An isoleucine in a surface loop offered a patch of bare hydrocarbon amid the polar side chains of this site. It belonged to the target, a pentapeptide repeat-containing protein from Cyanophyceae, which was paired with an 89-residue minibinder.

Target sequence: MNAVELLRQYQAGVRNFQQVDLAQVILKNVHLPYINFSQAVLTEADFSQANLEAAIFYQASLDISNFSQAILTGADLRRASLKSALLYKASLNQAKLQKANLRGAIIQRTFLKQADLTGANLVTANLQQANLIDANLTGADLTGANLDNAFLQSANLFQACLDGVDLSQTILTDAIMPDGSRFEG

Starting binder: MEKSDELRDRVVEALLRGETVTAEEIAKELRKSPEFADMPDDELLAMIPWLLARAAHRVARKRGVKISLIFTPTSDGEIRIRDESKLEQ

Backbone model:
């Protein structure tokens, strides 16, 4: 399957593209809300500036994919592999990211308000200036992540691992810290 | 192959040999191509680890190996490699 055939089927009303192999597919600027890519192979796919609102990527392979400036509001990315993915300025507000693998992902200036990152792997991820207000990071592994100037107001970091993380430039007003206490400024 | 692709492949190979290079040095060279010439600094610098990860995939294919490499800038701007290929089992 290629991008042209995918878009034709989507325009015809097809939404189920589970387990398709679309590695390195170019889908820039496309409008594909609610598309189901569960378990799809999308490594190195280019979704820059795409509208993927409420798309399903459950267990998808998305390593090194490009989501720069994409709309992923409410998307289901649970258990997806997003290693080294580019999420720069993407909108992932209210996205489901439980147990997603985001090792080394570029999450700079990304909108993640109210996203659920429970148990996600964020080891060495770059979260500079990311908006994680009200995000659930319970049990997330943030070892070595960069949180400089990130907005974590009211975020839940209960049981998160912050080894090697410098929080001196992180905004943590009302956040729940890994030990369950509230950040007090 | 684009000239910027060739640059990124050489950067990956240099990093694998243990040489050092900064994100700013890579950005300066990338701006010589039309693709990146007018890109804002913050956007280009944010993209460099991703560009290097893609190049590493190309280099790995040339060497016949399966790799998973993560590229992170340090506070000094140097690019560090984390080899996570064995974690793919």
């Amino acid at each position: 399957m290629n991008a042209v055939e995918l878009l034709r089927q989507y325009q015809a009303g097809v939404r189920n593209f589970q387990q398709v192999d679309l590695a390195q597919v170019i889908l820039k600027n496309v409008h594909l809300p609610y598309i189901n890519f569960s378990q799809a192979v999308l490594t190195e796919a280019d979704f820059s500036q795409a509208n993927l609102e409420a798309a399903i990527f459950y267990q998808a392979s998305l390593d090194i994919s490009n989501f720069s400036q994409a709309i992923l509001t409410g998307a289901d990315l649970r258990r997806a592999s997003l290693k080294s993915a580019l999420l720069y300025k993407a909108s992932l507000n209210q996205a489901k990211l439980q147990k997603a693998n985001l090792r080394g992902a570029i999450i700079q200036r990304t909108f993640l308000k109210q996203a659920d990152l429970t148990g996600a792997n964020l080891v060495t991820a770059n979260l500079q200036q990311a908006n994680l207000i009200d995000a659930n990071l319970t049990g997330a592994d943030l070892t070595g992540a960069n949180l400089d100037n990130a907005f974590l107001q009211s975020a839940n970091l209960f049981q998160a691992c912050l080894d090697g993380v410098d929080l001196s430039q992180t905004i943590l007003t009302d956040a729940i810290m890994p030990d369950g206490s509230r950040f007090e400024g | 192959m684009e000239k910027s692709d060739e640059l990124r492949d050489r950067v990956v190979e240099a990093l694998l040999r243990g040489e050092t290079v900064t994100a700013e040095e890579i950005a300066k060279e990338l701006r010589k191509s039309p693709e990146f010439a007018d890109m804002p600094d913050d956007e280009l610098l944010a993209m460099i680890p991703w560009l290097l990860a893609r190049a590493a995939h190309r280099v790995a294919r040339k060497r016949g190996v399966k790799i998973s490499l993560i590229f992170t800038p340090t506070s000094d701007g140097e690019i560090r490699i984390r080899d996570e290929s064995k974690l793919e089992q």

Nothing here was measured: the structures and binding outcomes alike were computed, and are at best plausible estimates.

In the starting model, the binder's third helix lay across the target's loops. Its Trp50 rested against target Ile64, Asn66 and Leu86 and hydrogen-bonded to the Ile64 backbone. Binder Ala53 and Arg54 also touched Ile64, with the arginine forming a salt bridge to target Glu44. Earlier in the helix, Asp42, Glu43 and Ala46 gathered around target Tyr88, while the binder's strands and tail reached target Lys83, Arg103 and Thr124. This design was the first to serve as the current lead, from which each variant was made.

The predicted outcome for L69T+R82Y, compared with the current lead, was a loss. On the binder's first strand, position 69 only grazed target Ser84 before and after. On the second, Arg82 had leaned on target Thr124, whereas tyrosine merely brushed Arg103. Binder Met47 also left target Leu86, and binder Glu88 lost its salt bridge to Lys83. This variant could not apportion the blame between its swaps.

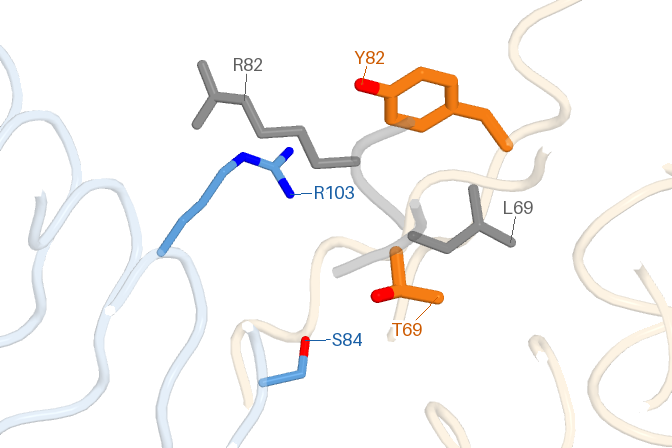
L69T+R82Y near target Ser84 and Arg103, with the old binder laid onto the new pose, old side chains in gray, new ones in orange and target residues in blue. Only one of the repeated predictions is pictured each time, with dashes for its possible hydrogen bonds; a bond that most other predictions lack is treated as absent in the text.

The D42E+S85T swaps enhanced predicted affinity. Binder Glu42 kept the aspartate's hydrogen bond to target Tyr88 and salt bridge to Arg109, and, being one methylene longer, also lay against that arginine. Binder loop position 85 made no lasting contact in either form. The added packing may have helped, but neither swap was tested alone here. Both were carried into the current lead.

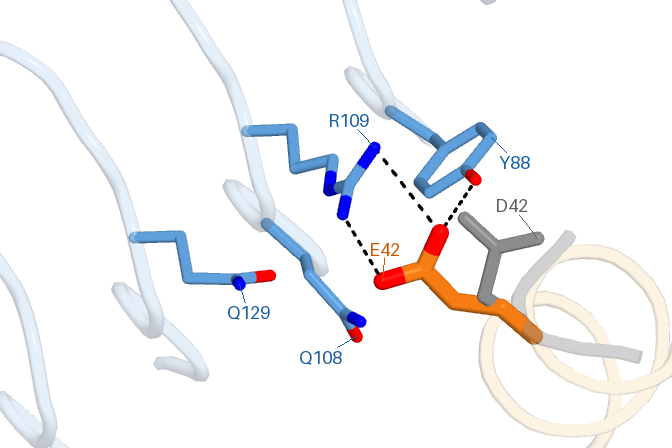
D42E among target Tyr88, Gln108, Arg109 and Gln129.

With E42Q+E43F, the binder was predicted to rank alongside the current lead. Neutral Gln42 kept only a hydrogen bond to target Arg109, giving up the salt bridge and the bond to Tyr88. Binder Phe43 covered target Ser68 as well as Tyr88. Broader aromatic contact might have offset the lost charge pair, or both changes might have mattered little. Neither was kept.

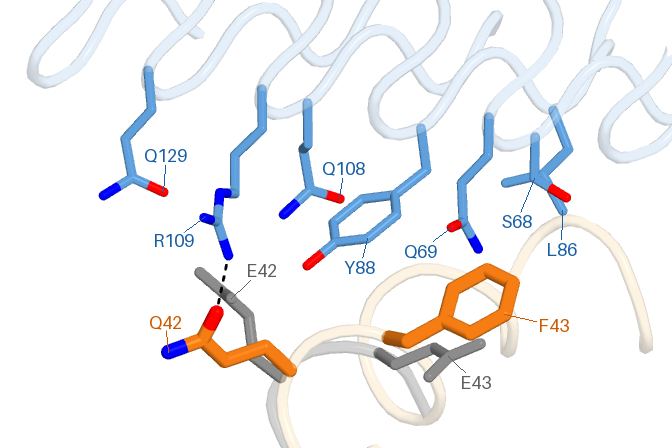
E42Q+E43F with target Ser68, Tyr88, Arg109 and their neighbors.

The binder with R82K underperformed the current lead in the prediction. In the lead, binder Arg82 sat close to the like charge of target Arg103, while lysine only skimmed target Thr124. Elsewhere, binder Glu42 lost its hydrogen bond to Tyr88, and binder Glu88 its pairing with Lys83. Since the swap preserved charge, the cost may have come from these distant changes.

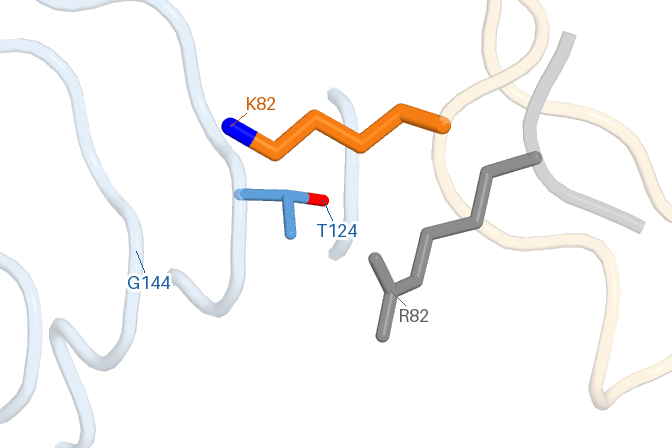
R82K near target Thr124 and Gly144, with the old binder superimposed on the new pose.

Against the current lead, the computed outcome for W50I+R82Q was a large loss. Binder Ile50 still touched target Ile64, Asn66 and Leu86, and added Ser65, but it had no ring NH to donate to the Ile64 backbone. Binder Gln82 scarcely reached target Thr124. New hydrogen bonds from binder Arg54 to the backbone of target Glu44 and Ala45 did not rescue the design. The missing indole was the likelier cause, although the paired swap left that unproven.

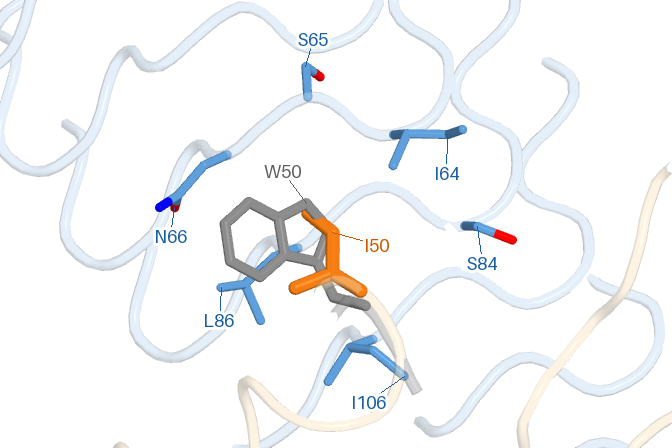
W50I beside target Ile64, Ser65, Asn66 and Leu86.

The S68D+E88L swaps were neutral with respect to predicted affinity. Both lay in binder loops. Leu88 gave up the salt bridge to target Lys83, while Asp68 formed one where serine had hardly made contact. The lysine thus exchanged one acidic partner for another, which plausibly explained the even result. The lead was unchanged.

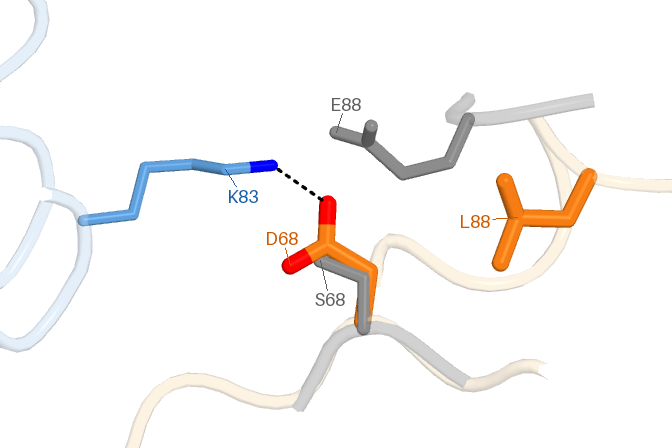
S68D+E88L around target Lys83, with the old binder superimposed on the new pose.

With R61H+R82G, the design was expected to rank below the current lead as a binder. Arg61, on the binder's third helix, had formed a salt bridge to target Glu44, but the shorter, largely uncharged histidine found no stable partner. Neither did Gly82, and binder Glu84 lost its salt bridge to target Arg103. The lost charge pairs, or a strand loosened by glycine, could have been responsible.

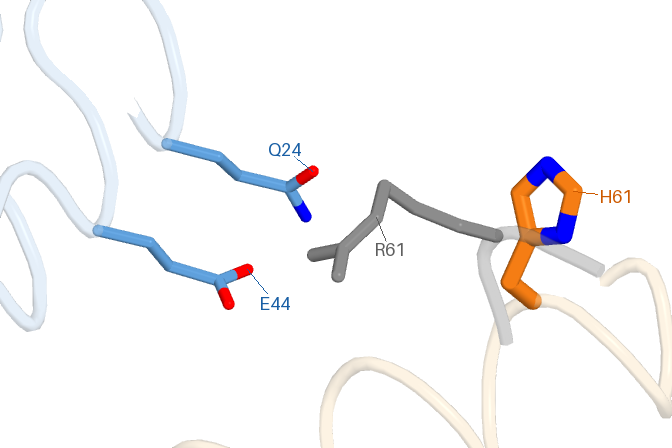
R61H near target Gln24 and Glu44.

The binder with K3M+H57R matched the current lead in modelled binding. Its loop position 3 stayed clear of the target. On the helix, Arg57 retained the histidine's contact with target Ile64 and added packing and a salt bridge with Glu44. That glutamate already paired with binder Arg54 and Arg61, so another cation may have had little to offer. The swaps were set aside.

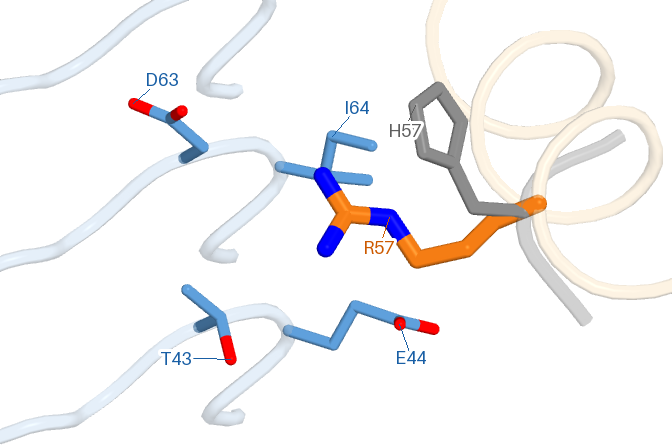
H57R beside target Thr43, Glu44, Asp63 and Ile64.

For A46G+R61N, the predicted result relative to the current lead was a loss. Without its methyl group, binder position 46 left target Tyr88 and only brushed Ile106 and Gln108, and binder Glu42 lost its hydrogen bond to the same tyrosine. Asn61 could not sustain the salt bridge to target Glu44. Glycine also tends to destabilize helices, so either swap could have contributed.

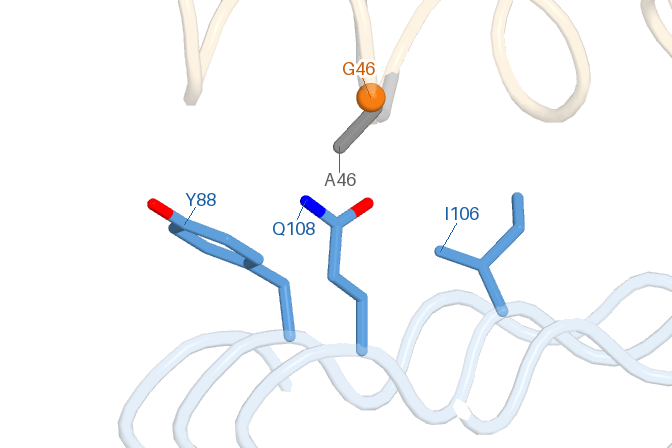
A46G facing target Tyr88, Ile106 and Gln108.

The R82V swap left predicted affinity about the same and was not kept. Valine removed the binder's positive charge near target Arg103 but made no lasting contact itself. Arginine was therefore apparently dispensable, even though lysine had fared worse. Valine's preference for strands may have helped, but the local contacts did not explain the difference.

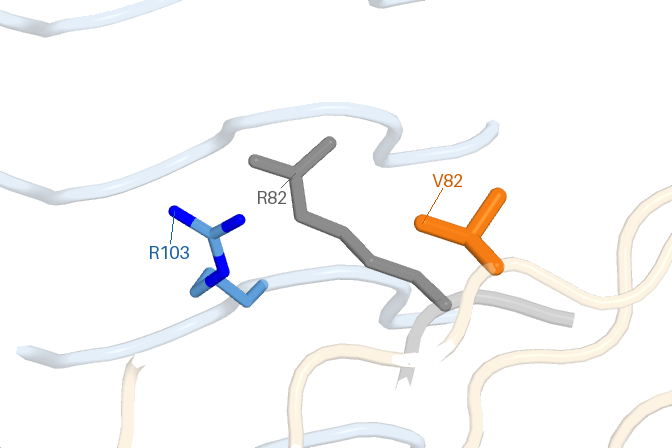
R82V near target Arg103.

With S75K, the binder was predicted to rank above the current lead. Ser75, in a binder loop, had made no persistent contact, whereas lysine formed salt bridges to target Asp148 and Asp166. A long, flexible cation suited this acidic patch, and it seemed to extend the interface without sacrificing existing contacts. Lys75 joined Glu42 and Thr85 in the current lead.

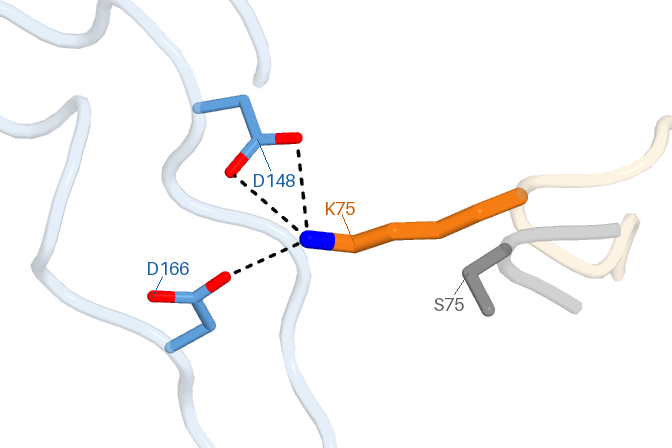
S75K with target Asp148 and Asp166.

The binder with E42Q+W50T fell far short of the current lead in computed binding. Gln42 again kept only a hydrogen bond to target Arg109. Thr50 touched target Ile64 and Leu86 and bonded to the Ser84 backbone, but lost Asn66 and the Ile64 backbone bond. New hydrogen bonds from binder Arg54 and His57 to target Glu44 did not compensate. Because E42Q had been tolerated in another pairing, suspicion fell mainly on replacing the broad indole with a small side chain.

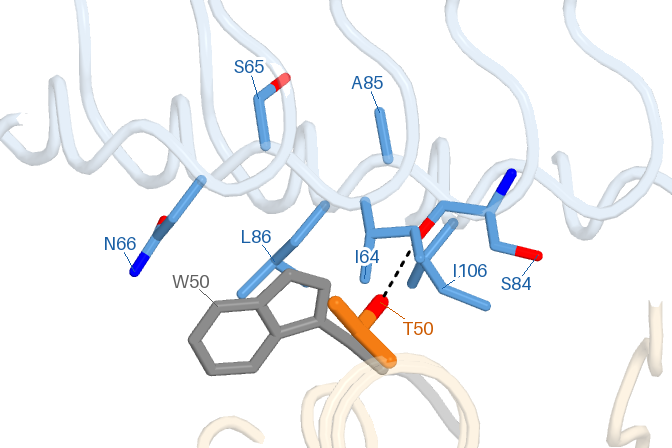
W50T among target Ile64, Asn66, Ser84 and Leu86.

The modelled outcome for E43K+A46T, set against the current lead, was a wash. Binder Lys43 lay against target Tyr88 as glutamate had, suggesting that this contact depended little on charge. Binder Thr46 kept its contact with the tyrosine and added packing and a hydrogen bond with target Gln108. A surface hydrogen bond competes with water, which may be why no benefit appeared. The lead stayed as it was.

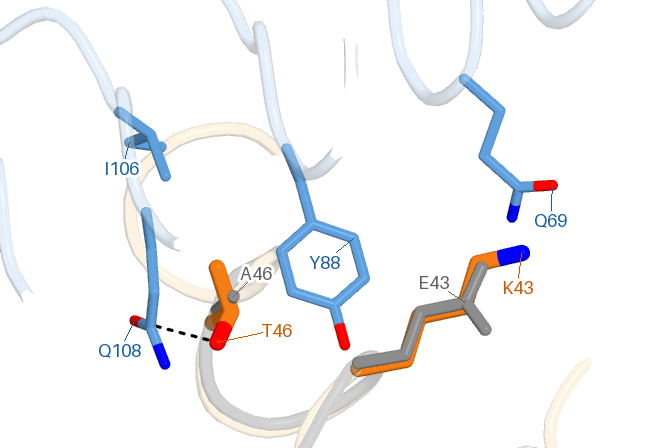
E43K+A46T near target Gln69, Tyr88, Ile106 and Gln108.

The R54K swap was predicted to be neutral for affinity and was not adopted. Binder Lys54 still lay along target Ile64 but no longer formed a salt bridge to Glu44. That pairing seemed expendable, perhaps because binder Arg61 also engaged the glutamate.

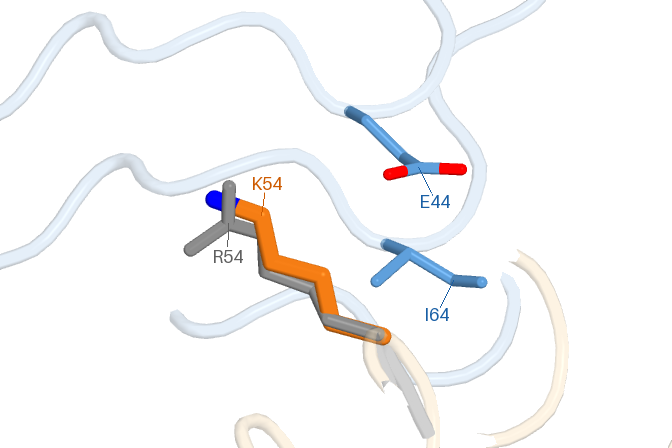
R54K beside target Glu44 and Ile64.

With A53L, the design was expected to rank far below the current lead as a binder. Leucine touched target Ile64 just as alanine had, but distant contacts changed. Binder Glu42 lost its hydrogen bond to target Tyr88, and binder Ile70 and Glu84 no longer nestled against Arg103, although binder Glu43 gained a bond to target Gln69. The helix probably had room for only a small side chain here, so that extra bulk shifted the binder on the target.

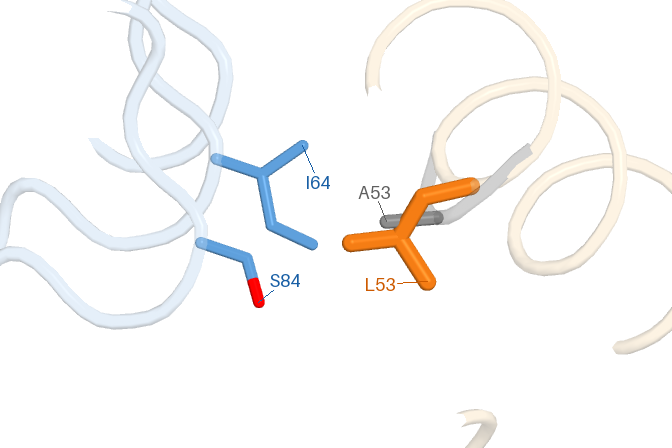
A53L next to target Ile64 and Ser84.

The binder with L69T alone was predicted to underperform the current lead. Where leucine had only grazed target Ser84, threonine hydrogen-bonded to it through both backbone and side chain. Binder His57 also gained a bond to target Glu44, and binder Ile70 a contact with Gly104. However, binder Glu84 and Glu88 lost their salt bridges to target Arg103 and Lys83, apparently a poor exchange. This swap might therefore have contributed to the earlier loss with L69T+R82Y.

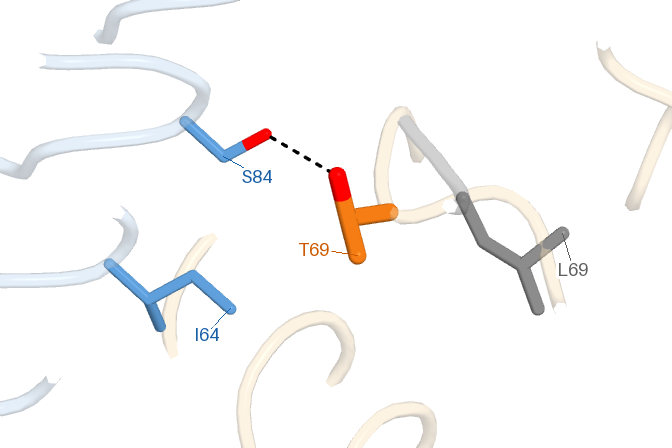
L69T near target Ile64 and Ser84.

The computed outcome for E42D, relative to the current lead, was a wash. Restoring the binder's aspartate removed the packing against target Arg109 but preserved the salt bridge and the hydrogen bond to Tyr88. Either acid served in this background, which cautioned against crediting the earlier D42E+S85T gain to the longer side chain alone. Glu42 was retained.

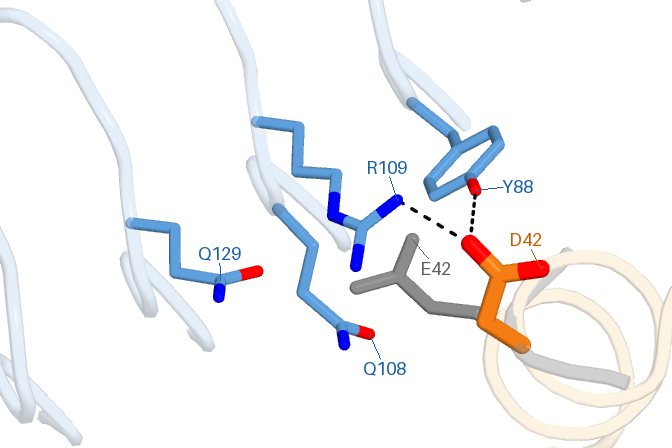
E42D among target Tyr88, Gln108, Arg109 and Gln129.

The E43F swap by itself had no clear effect on predicted affinity. Binder Phe43 kept the contact with target Tyr88 and again spread to target Ser68. With acidic, basic and aromatic residues all tolerated, the position appeared to be a permissive edge of the interface. The swap was not kept.

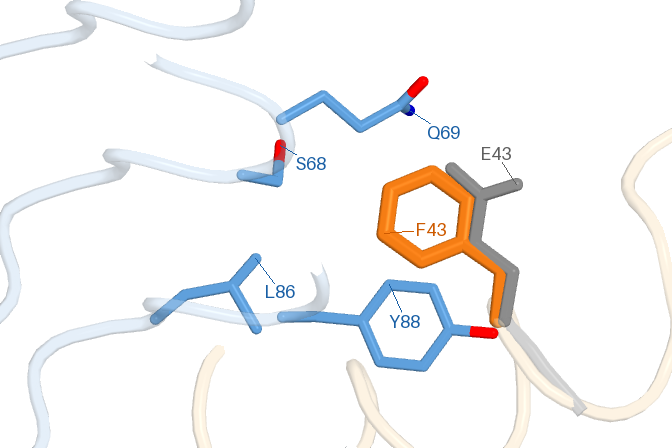
E43F with target Ser68, Gln69, Leu86 and Tyr88.

The best design overall carried D42E+S75K+S85T. It was predicted to bind better than the starting design, and its interface was modelled with confidence.

Final binder: MEKSDELRDRVVEALLRGETVTAEEIAKELRKSPEFADMPDEELLAMIPWLLARAAHRVARKRGVKISLIFTPTKDGEIRIRDETKLEQ

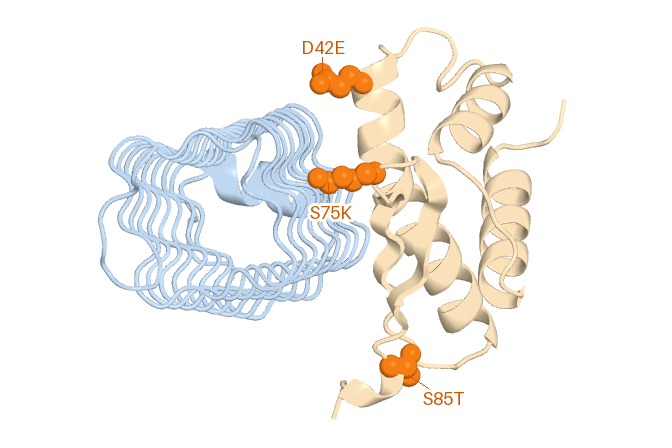
The final complex, with the target in pale blue, the binder in pale orange and the side chains changed by D42E+S75K+S85T as orange spheres.

Taken together, the predictions favored a binder helix seated closely over target Ile64 and Leu86, with tryptophan at binder position 50 and a small residue, alanine, at 53. The indole supplied both a broad surface and a hydrogen bond to the target's backbone. Every large predicted loss involved one of these positions, although Trp50 was never replaced alone.

Around that center, the predictions favored complementary charges. The clearest case was lysine at binder position 75, facing target Asp148 and Asp166. The favored design also placed an acid at 42 by target Tyr88 and Arg109, Glu84 by target Arg103, and an acid by target Lys83, a role that either position 88 or 68 seemed able to fill. Binder Arg61 opposite target Glu44, and alanine or threonine at 46 against target Tyr88, looked worth keeping, though that evidence came from paired swaps. Binder positions 43, 54 and 57 tolerated the alternatives tried.

The changes to avoid, by these predictions, were added bulk at binder position 53, smaller side chains at 50, threonine at 69, lysine at 82 and possibly glycine at 46. Extra contacts in regions already engaged generally brought little, whereas reaching an unused acidic patch while leaving the central helix undisturbed improved predicted binding.